Changing a minibinder against an N-acetyltransferase domain-containing protein

The binder covers a surface formed by one helix of this N-acetyltransferase domain-containing protein, its neighbouring loops and a few strand residues. The surface mixes aromatic and sulfur-containing side chains with charged and polar ones. All structures and outcomes here are computed predictions, not measurements, and may not reflect real binding.

Target: MKTSTLPKVHLRELTIDDVEDRYQWCLDKEVTKHLNMPEKYPPFSRKETQKWIEMCINKTNGYEQKAILTEQRKHIGWIDLKNIDKLNKHAELGITVGNKNYWGKGYGLSAMREMLTWGFIELELNKIWLRVEIDNEKAIKSYKRMGYVDEGILRQDRLRNGEYVDRLRMSIIKSEFFNLLD

Starting binder, 64 residues: REPTEEELDEALDEFLRLARAMGLDLNSNDEIARSFARFIQEFPDDFGGMTVDLETVLAELRRR

In silico complex, binder last:
């Protein structure tokens, strides 16, 4: 993939100052539609959002989450590696661009490129995979542009608003990713 | 101190909601109980003094 056409982003460690943005983003049902959020509204209080952020900072269960900033250092979302298997060298990626002004402009792809590079190099992973709800067509299209390959349908994998939805499992292998970077 | 059943249930519910939002695959009651014990220790302002006995947590999980 070519990096010269994507907007530049920075990934940084989370801080407690990130709580308010995440709280506000998660009040928007368009932002949370494809997230594993509680059915209640608001899905989390500010106090619960603070605990969420602190669990990520403390790397509970080996969780690696970073804040996504624009080149101008505007905080726009988060990206993570989770369910890390150190023996088999794979992990799951998740990403949310919470600021809707930055949707459809390549910020998600840029953040994924940076996180994949970090995960393959610094964590020495071989495979980074994800789960995406089958009706999230824009995300699936973006993952295919990144070089992700389908692994299969996870049948009725999430209960969303009282209905079971399928998720697609996709992955990218270290050698595939770096061949795309040239 | 030992939590009341209500205190344990509320703390466990909060933990499970947060773990789900994080996308953590906790594949057994044992994994849930161990991760919950760590969660309790991470938030001493909310849970300081609470004693987390794994068998008590497992019993609560089985009642769900």
């Amino acid at each position: 993939m070519k990096t010269s056409t994507l907007p530049k982003v920075h990934l940084r460690e989370l801080t407690i100052d990130d709580v308010e943005d995440r709280y506000q983003w998660c009040l928007d049902k368009e932002v949370t539609k494809h997230l594993n959020m509680p059915e209640k509204y608001p899905p989390f209080s500010r106090k619960e959002t603070q605990k969420w952020i602190e669990m990520c900072i403390n790397k509970t269960n080996g969780y690696e989450q970073k804040a996504i900033l624009t080149e101008q250092r505007k905080h726009i979302g988060w990206i993570d590696l989770k369910n890390i298997d150190k023996l088999n060298k794979h992990a799951e990626l998740g990403i949310t661009v919470g600021n809707k002004n930055y949707w459809g402009k390549g910020y998600g792809l840029s953040a994924m490129r940076e996180m994949l590079t970090w995960g393959f190099i610094e964590l020495e992973l071989n495979k980074i995979w994800l789960r995406v709800e089958i009706d999230n067509e824009k995300a699936i299209k973006s993952y295919k542009r990144m070089g992700y390959v389908d692994e299969g349908i996870l049948r009725q994998d999430r209960l969303r608003n009282g209905e079971y939805v399928d998720r697609l499992r996709m992955s990218i292998i270290k050698s595939e990713f770096f061949n795309l970077l040239d | 101190r030992e939590p009341t059943e209500e205190e344990l249930d509320e703390a466990l519910d909060e933990f499970l909601r947060l773990a789900r939002a994080m996308g953590l695959d906790l594949n057994s009651n044992d994994e849930i109980a161990r991760s919950f014990a760590r969660f309790i220790q991470e938030f001493p302002d909310d849970f300081g003094g609470m004693t987390v006995d794994l068998e008590t947590v497992l019993a609560e999980l089985r009642r769900r």

The binder's first helix lies against the target's Phe44, Lys51, Trp52 and Met55. The following loop reaches target Tyr63 and Asn83, while the second helix and the loop after it run along target Lys51 to Asn61. Every change is in the binder, and each mutant is compared with the parent sequence, the best design so far.

Problem. Is the Leu24 to His mutant predicted to be a better binder than the parent sequence?

Solution. No, it is predicted to be poorer. Leu24, in a loop, rests against target Asn61 and Tyr63. Histidine keeps both contacts and hydrogen bonds to Asn61, but neighbouring Gly23 loses its backbone hydrogen bond to target Asn83. The ring may unsettle the loop, outweighing small gains elsewhere.

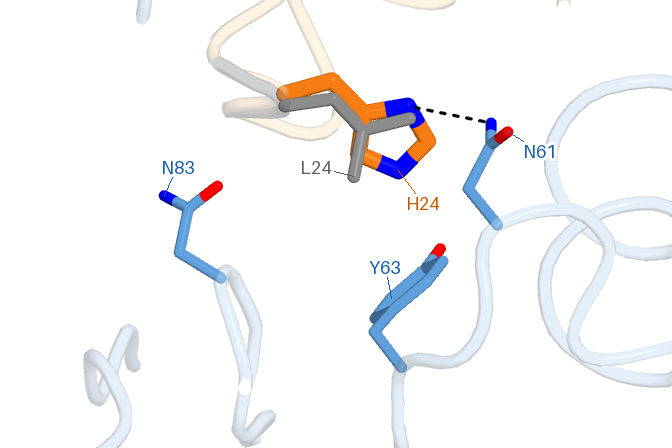
Leu24 to His, with the old side chain in gray, the new in orange, and target Asn61, Tyr63 and Asn83 in blue. The close-ups each come from a single predicted structure, whose polar contacts are dashed; the text follows the consensus of the predictions, so the two can differ.

Problem. Does combining Leu18 to Tyr, Leu26 to Phe and Phe39 to Val hurt predicted binding?

Solution. Yes, predicted binding suffers badly, and the binder cannot be placed reliably. Leu18 nestles among target Phe44, Lys51, Trp52 and Met55, Phe39 covers Lys51 and Met55, and Leu26 only grazes Asn61. Tyrosine could crowd its site and valine leave a gap, but their effects cannot be separated.

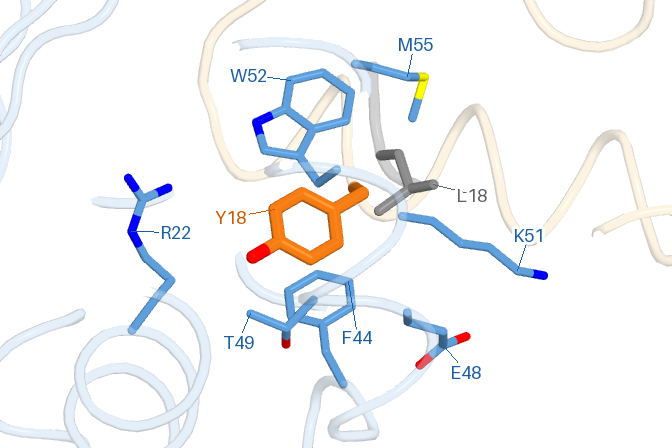
Leu18 to Tyr among target Phe44, Lys51, Trp52 and Met55.

Problem. Is Phe43 to Gln likely to hurt the interaction?

Solution. Yes, the predicted harm is large, and no dependable complex emerges. From the loop after the second helix, Phe43 lies across target Lys51, Glu54 and Met55. Flexible, polar glutamine probably cannot replace a broad ring that shields methionine and the carbon stems of charged side chains.

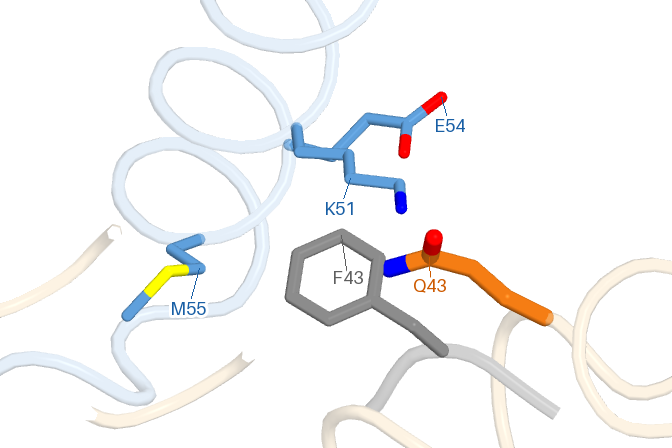
Phe43 to Gln beside target Lys51, Glu54 and Met55.

Problem. With Phe15 to Lys, Leu18 to Ile and Arg20 to Glu, is the mutant expected to keep, gain or lose binding?

Solution. It is expected to lose a great deal, with its placement left uncertain. All three sit in the first helix. Lysine puts charge where Phe15 met target Met55, and isoleucine reshapes the contact with target Phe44 and Trp52. Glutamate removes a positive charge near target Arg158, which seems helpful, but its own effect is hidden.

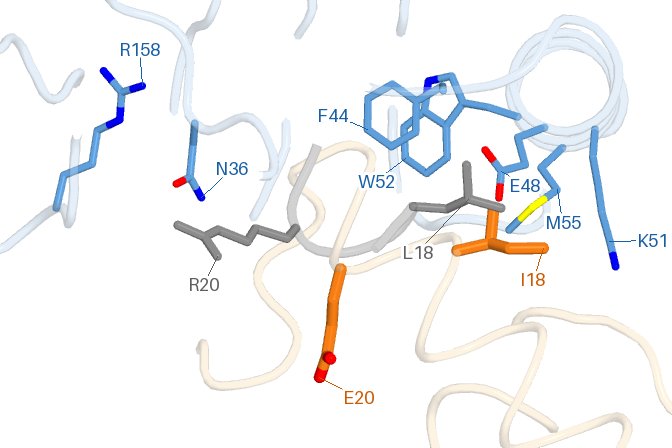
Leu18 to Ile and Arg20 to Glu, with target Asn36, Phe44, Trp52, Met55 and Arg158.

Problem. Is it true that Phe15 to Met, Met22 to Leu and Phe47 to Tyr together weaken predicted binding?

Solution. Yes, the mutant is predicted to bind more poorly. Met15 loses the phenylalanine's contact with target Met55. Leu22 still meets target Trp52, Met55 and Tyr63 but no longer reaches Cys56. Position 47 only brushes target Lys51 either way, while binder Phe39 and Asp46 stop pressing against that lysine. Thinner nonpolar coverage is a plausible shared cause.

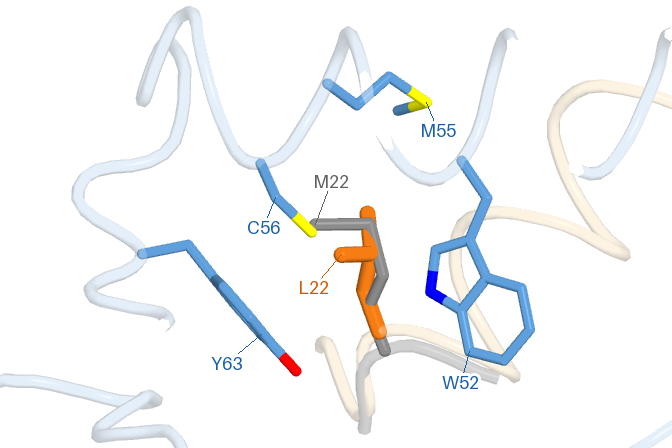
Met22 to Leu among target Trp52, Met55, Cys56 and Tyr63.

Problem. Does Asp46 to Trp make a better binder in the prediction?

Solution. No, it is predicted to be far poorer, without a trustworthy binding position. Asp46, in a loop, forms salt bridges with target Lys47 and Lys51. Bulky, neutral tryptophan cannot form them, which probably explains the loss.

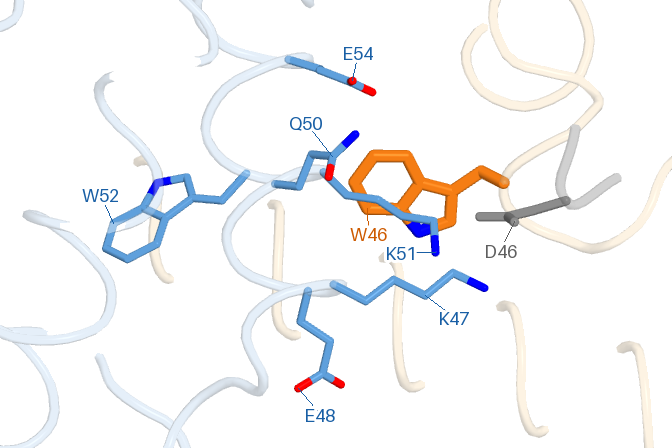
Asp46 to Trp, laid onto the parent's pose, near target Lys47 and Lys51.

Problem. Does Leu18 to Met hurt computed binding?

Solution. Yes, computed binding suffers. Methionine keeps target Lys51 and Met55 and picks up Glu48, but leaves Phe44 and Trp52. Binder Ala21 also loses touch with Trp52, and Glu14 no longer lies against Lys51. Being hydrophobic is apparently not enough here, and leucine's forked tip seems to fit the aromatic pair better.

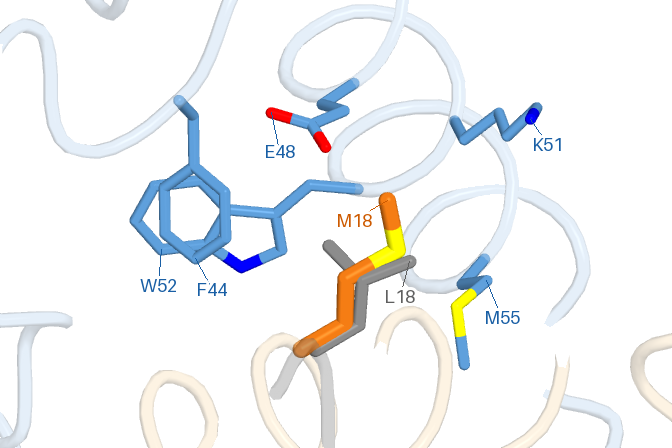
Leu18 to Met among target Phe44, Glu48, Lys51, Trp52 and Met55.

Problem. Are Arg17 to Gln, Arg20 to Tyr and Leu24 to Ser together likely to hurt the interaction?

Solution. Yes, a weaker interaction is predicted. Gln17 hydrogen bonds to target Lys40 and touches Phe44, but gives up the arginine's salt bridge to Glu48. Tyr20 and Ser24 make backbone hydrogen bonds to target Asn36 and Tyr63, respectively, while the leucine's cover of Asn61 and Tyr63 disappears. The new bonds may not repay those losses.

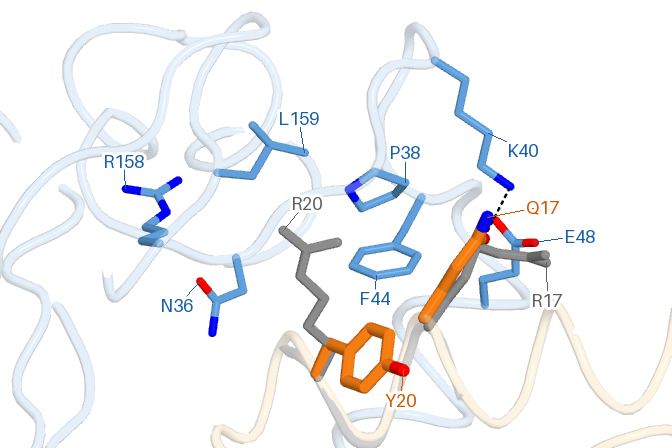
Arg17 to Gln and Arg20 to Tyr, with target Asn36, Pro38, Lys40, Phe44 and Glu48.

Problem. What is expected to happen to binding with Glu14 to Gln, Met22 to Trp and Phe43 to Gln?

Solution. A large loss is expected, and the binder finds no convincing placement. Gln14 cannot keep the salt bridge to target Lys51, and tryptophan may be too large for the space between target Trp52, Cys56 and Tyr63. Since Phe43 to Gln was very damaging alone, this says little about the other two changes.

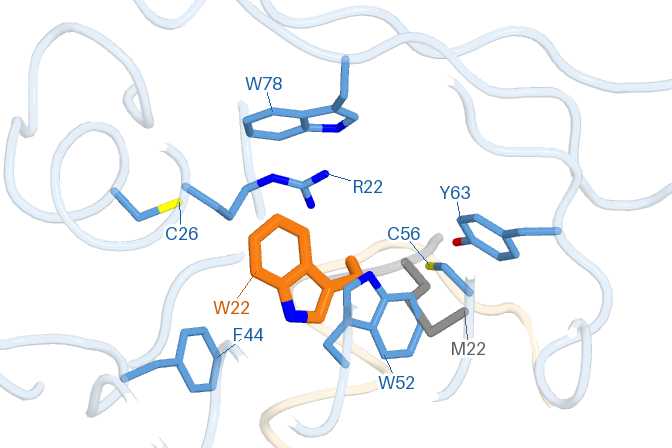
Met22 to Trp among target Trp52, Cys56 and Tyr63.

Problem. Is the Glu14 to Gly mutant predicted to bind more poorly than the parent sequence?

Solution. Yes, poorer binding is predicted. Glu14 lies along target Lys51 and pairs with its charge, whereas glycine makes no lasting contact. That pairing seems worth the nearby repulsion from target Glu48, though glycine may also destabilize the first helix.

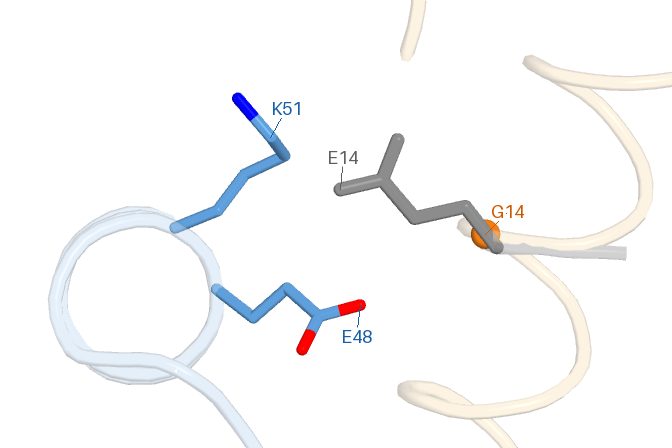
Glu14 to Gly beside target Glu48 and Lys51.

Problem. Is the Glu42 to Gln mutant a better binder in the model?

Solution. No, the two are predicted to be on par, and the parent sequence stays. Glu42, in the second helix, hydrogen bonds to target Thr60, while glutamine bonds to the backbone of target Glu54. One polar contact replaces another, suggesting that the charge matters little.

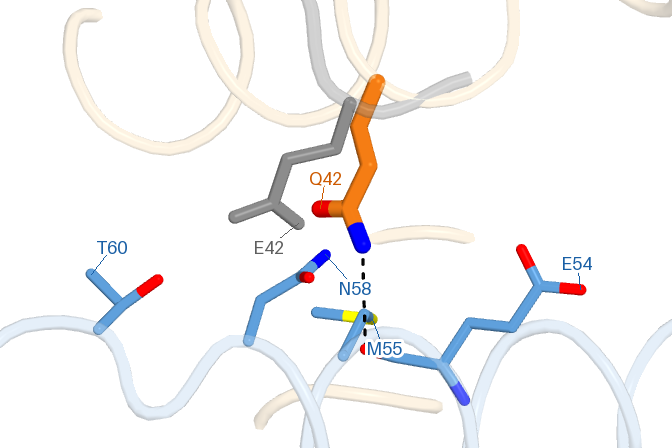
Glu42 to Gln near target Glu54, Met55, Asn58 and Thr60.

Problem. Does combining Glu14 to Leu, Ala21 to Thr and Leu26 to Asn hurt predicted binding?

Solution. Yes, predicted binding suffers greatly. Leu14 touches target Glu48 and Lys51 but forms no salt bridge. Thr21 keeps the alanine's contacts with target Phe44 and Trp52 and adds Met37. Asn26 grazes target Arg131, and adjacent Asp25 loses its hold on target Asn83. The lost salt bridge and loosened loop may both contribute.

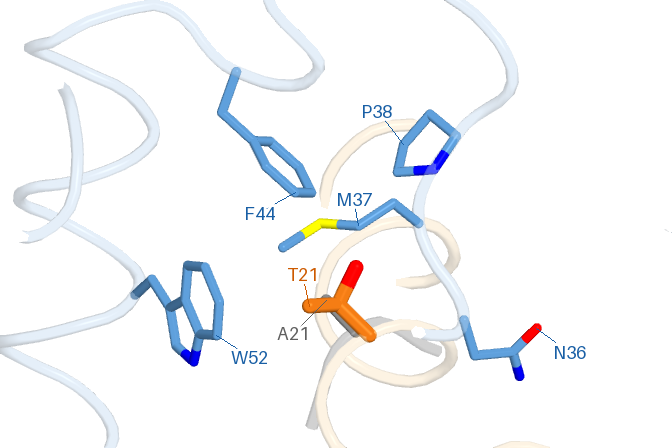
Ala21 to Thr among target Met37, Phe44 and Trp52.

Problem. Are Arg20 to Asn, Leu26 to Phe and Ala59 to Glu together likely to hurt the interaction?

Solution. No, they are predicted to help, and this mutant becomes the parent sequence. Asn20 stays against target Asn36, adds a backbone hydrogen bond to it, and removes the like-charge encounter with target Arg158. Phe26 only skims target Asn61, as leucine did, and position 59, in the third helix, stays clear of the target. Relieved repulsion is plausible, but no change is isolated, and earlier combinations that removed Arg20 fared worse.

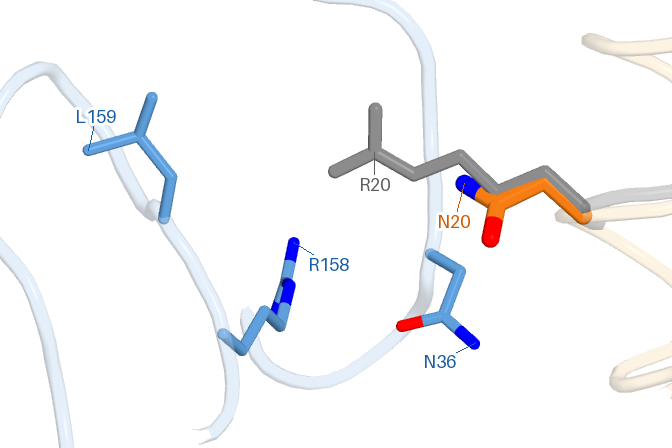
Arg20 to Asn near target Asn36, Arg158 and Leu159.

Problem. Is the Glu42 to Leu mutant expected to keep, gain or lose binding?

Solution. It is expected to gain, and Leu42 joins Asn20, Phe26 and Glu59 in the parent sequence. The hydrogen bond to target Thr60 gives way to contact with target Met55 and Asn58. Since glutamine made no real difference, the benefit probably comes from extending the nonpolar cover of Met55 rather than from removing charge.

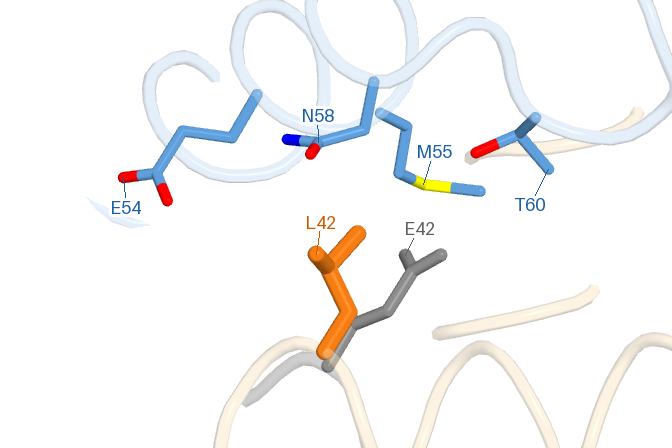
Glu42 to Leu near target Met55, Asn58 and Thr60.

Problem. Is it true that Asn20 to Ala, Arg38 to Glu and Leu42 to Gln together weaken predicted binding?

Solution. Yes, predicted binding is poorer. Ala20 loses the hydrogen bond to target Asn36, and Glu38, in the second helix, loses the one to target Asn61. Gln42 bonds to target Thr60 and still touches Asn58 but leaves Met55. That fits the earlier preference for leucine, although all three changes may matter.

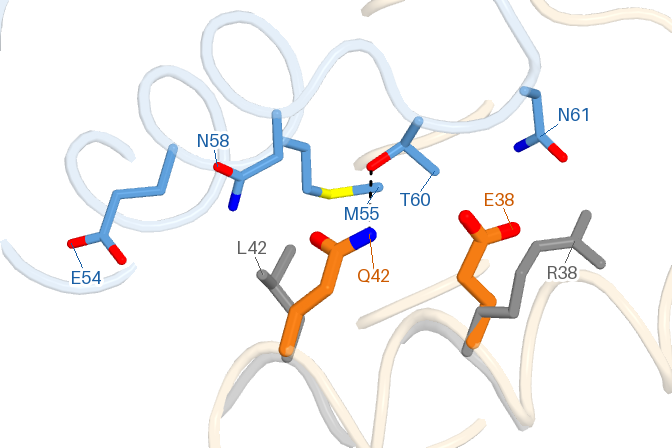
Leu42 to Gln and Arg38 to Glu, with target Met55, Asn58, Thr60 and Asn61.

Problem. Do Glu14 to Pro, Gly23 to Ala and Leu24 to Ile together make a better predicted binder?

Solution. No, it is predicted to be much poorer, with no reliable bound arrangement. Proline removes the salt bridge to target Lys51 and tends to break helices. Alanine may restrict the turn where Gly23 bonds to target Asn83, and isoleucine alters the shape offered to target Asn61 and Tyr63. Any of these could be responsible.

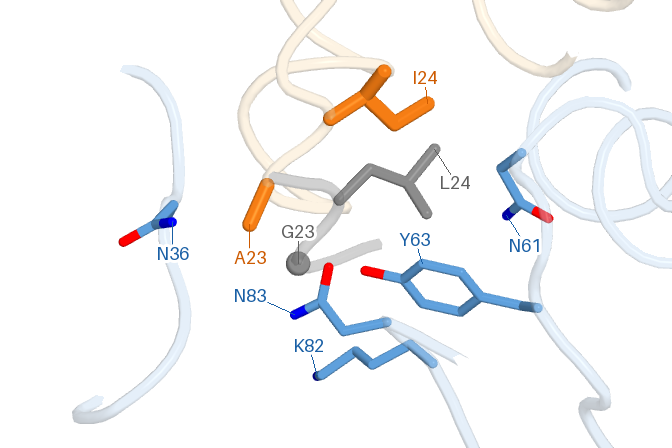
Gly23 to Ala and Leu24 to Ile near target Asn61, Tyr63 and Asn83.

Problem. Does Asp46 to Arg hurt modelled binding?

Solution. Yes, modelled binding suffers severely, and the binder's position becomes uncertain. Arginine replaces the salt bridge to target Lys51 with a positive charge beside that lysine. Together with the tryptophan result, this suggests that the site needs a compact, negative side chain.

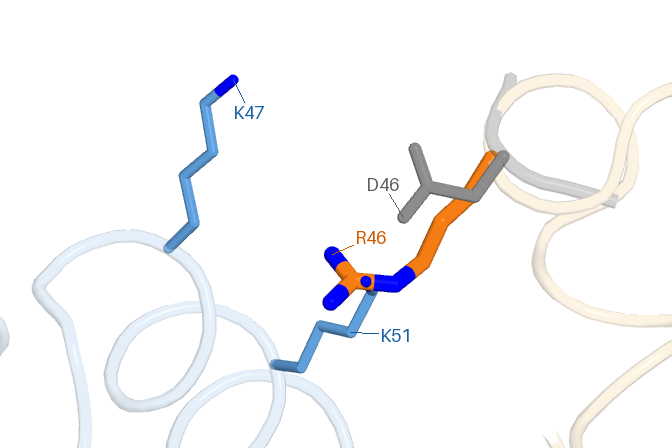
Asp46 to Arg, laid onto the parent's pose, beside target Lys47 and Lys51.

The best design overall carries Arg20 to Asn, Leu26 to Phe, Glu42 to Leu and Ala59 to Glu. It is predicted to bind better than the starting binder, and its interface is modelled with confidence.

Final binder: REPTEEELDEALDEFLRLANAMGLDFNSNDEIARSFARFIQLFPDDFGGMTVDLETVLEELRRR

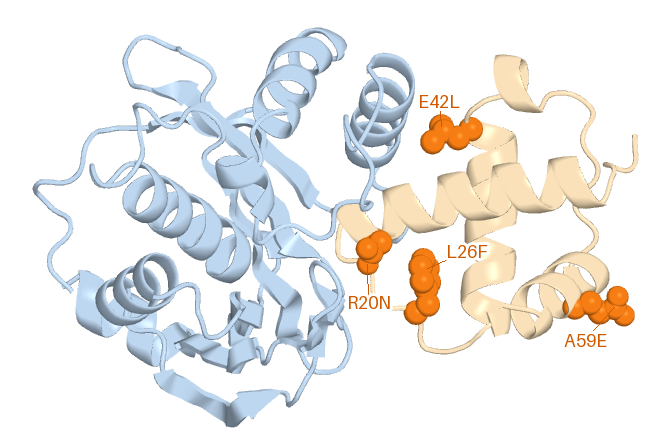
The final complex, with the target pale blue, the binder pale orange and the side chains that differ from the start as orange spheres.

The predictions favor well-fitted nonpolar cover of the target's Phe44, Trp52 and Met55. Single changes support leucine at binder positions 18 and 42 and phenylalanine at 43. Binder Phe15, Ala21, Met22 and Phe39 complete this patch, though they were changed only in combinations. Around target Lys51, the predictions favor acidic side chains, with Glu14 on one side and Asp46 on the other.

Toward the edge, the favored binder keeps Leu24 against target Tyr63, and Gly23 and Asp25 bonded to target Asn83. Neutral Asn20 beside target Asn36 belongs to a favored combination, but its own contribution is unresolved. The predictions argue against a polar replacement for Phe43, a differently shaped side chain at 18, bulk or positive charge at 46, and trading established nonpolar contacts or salt bridges for extra hydrogen bonds.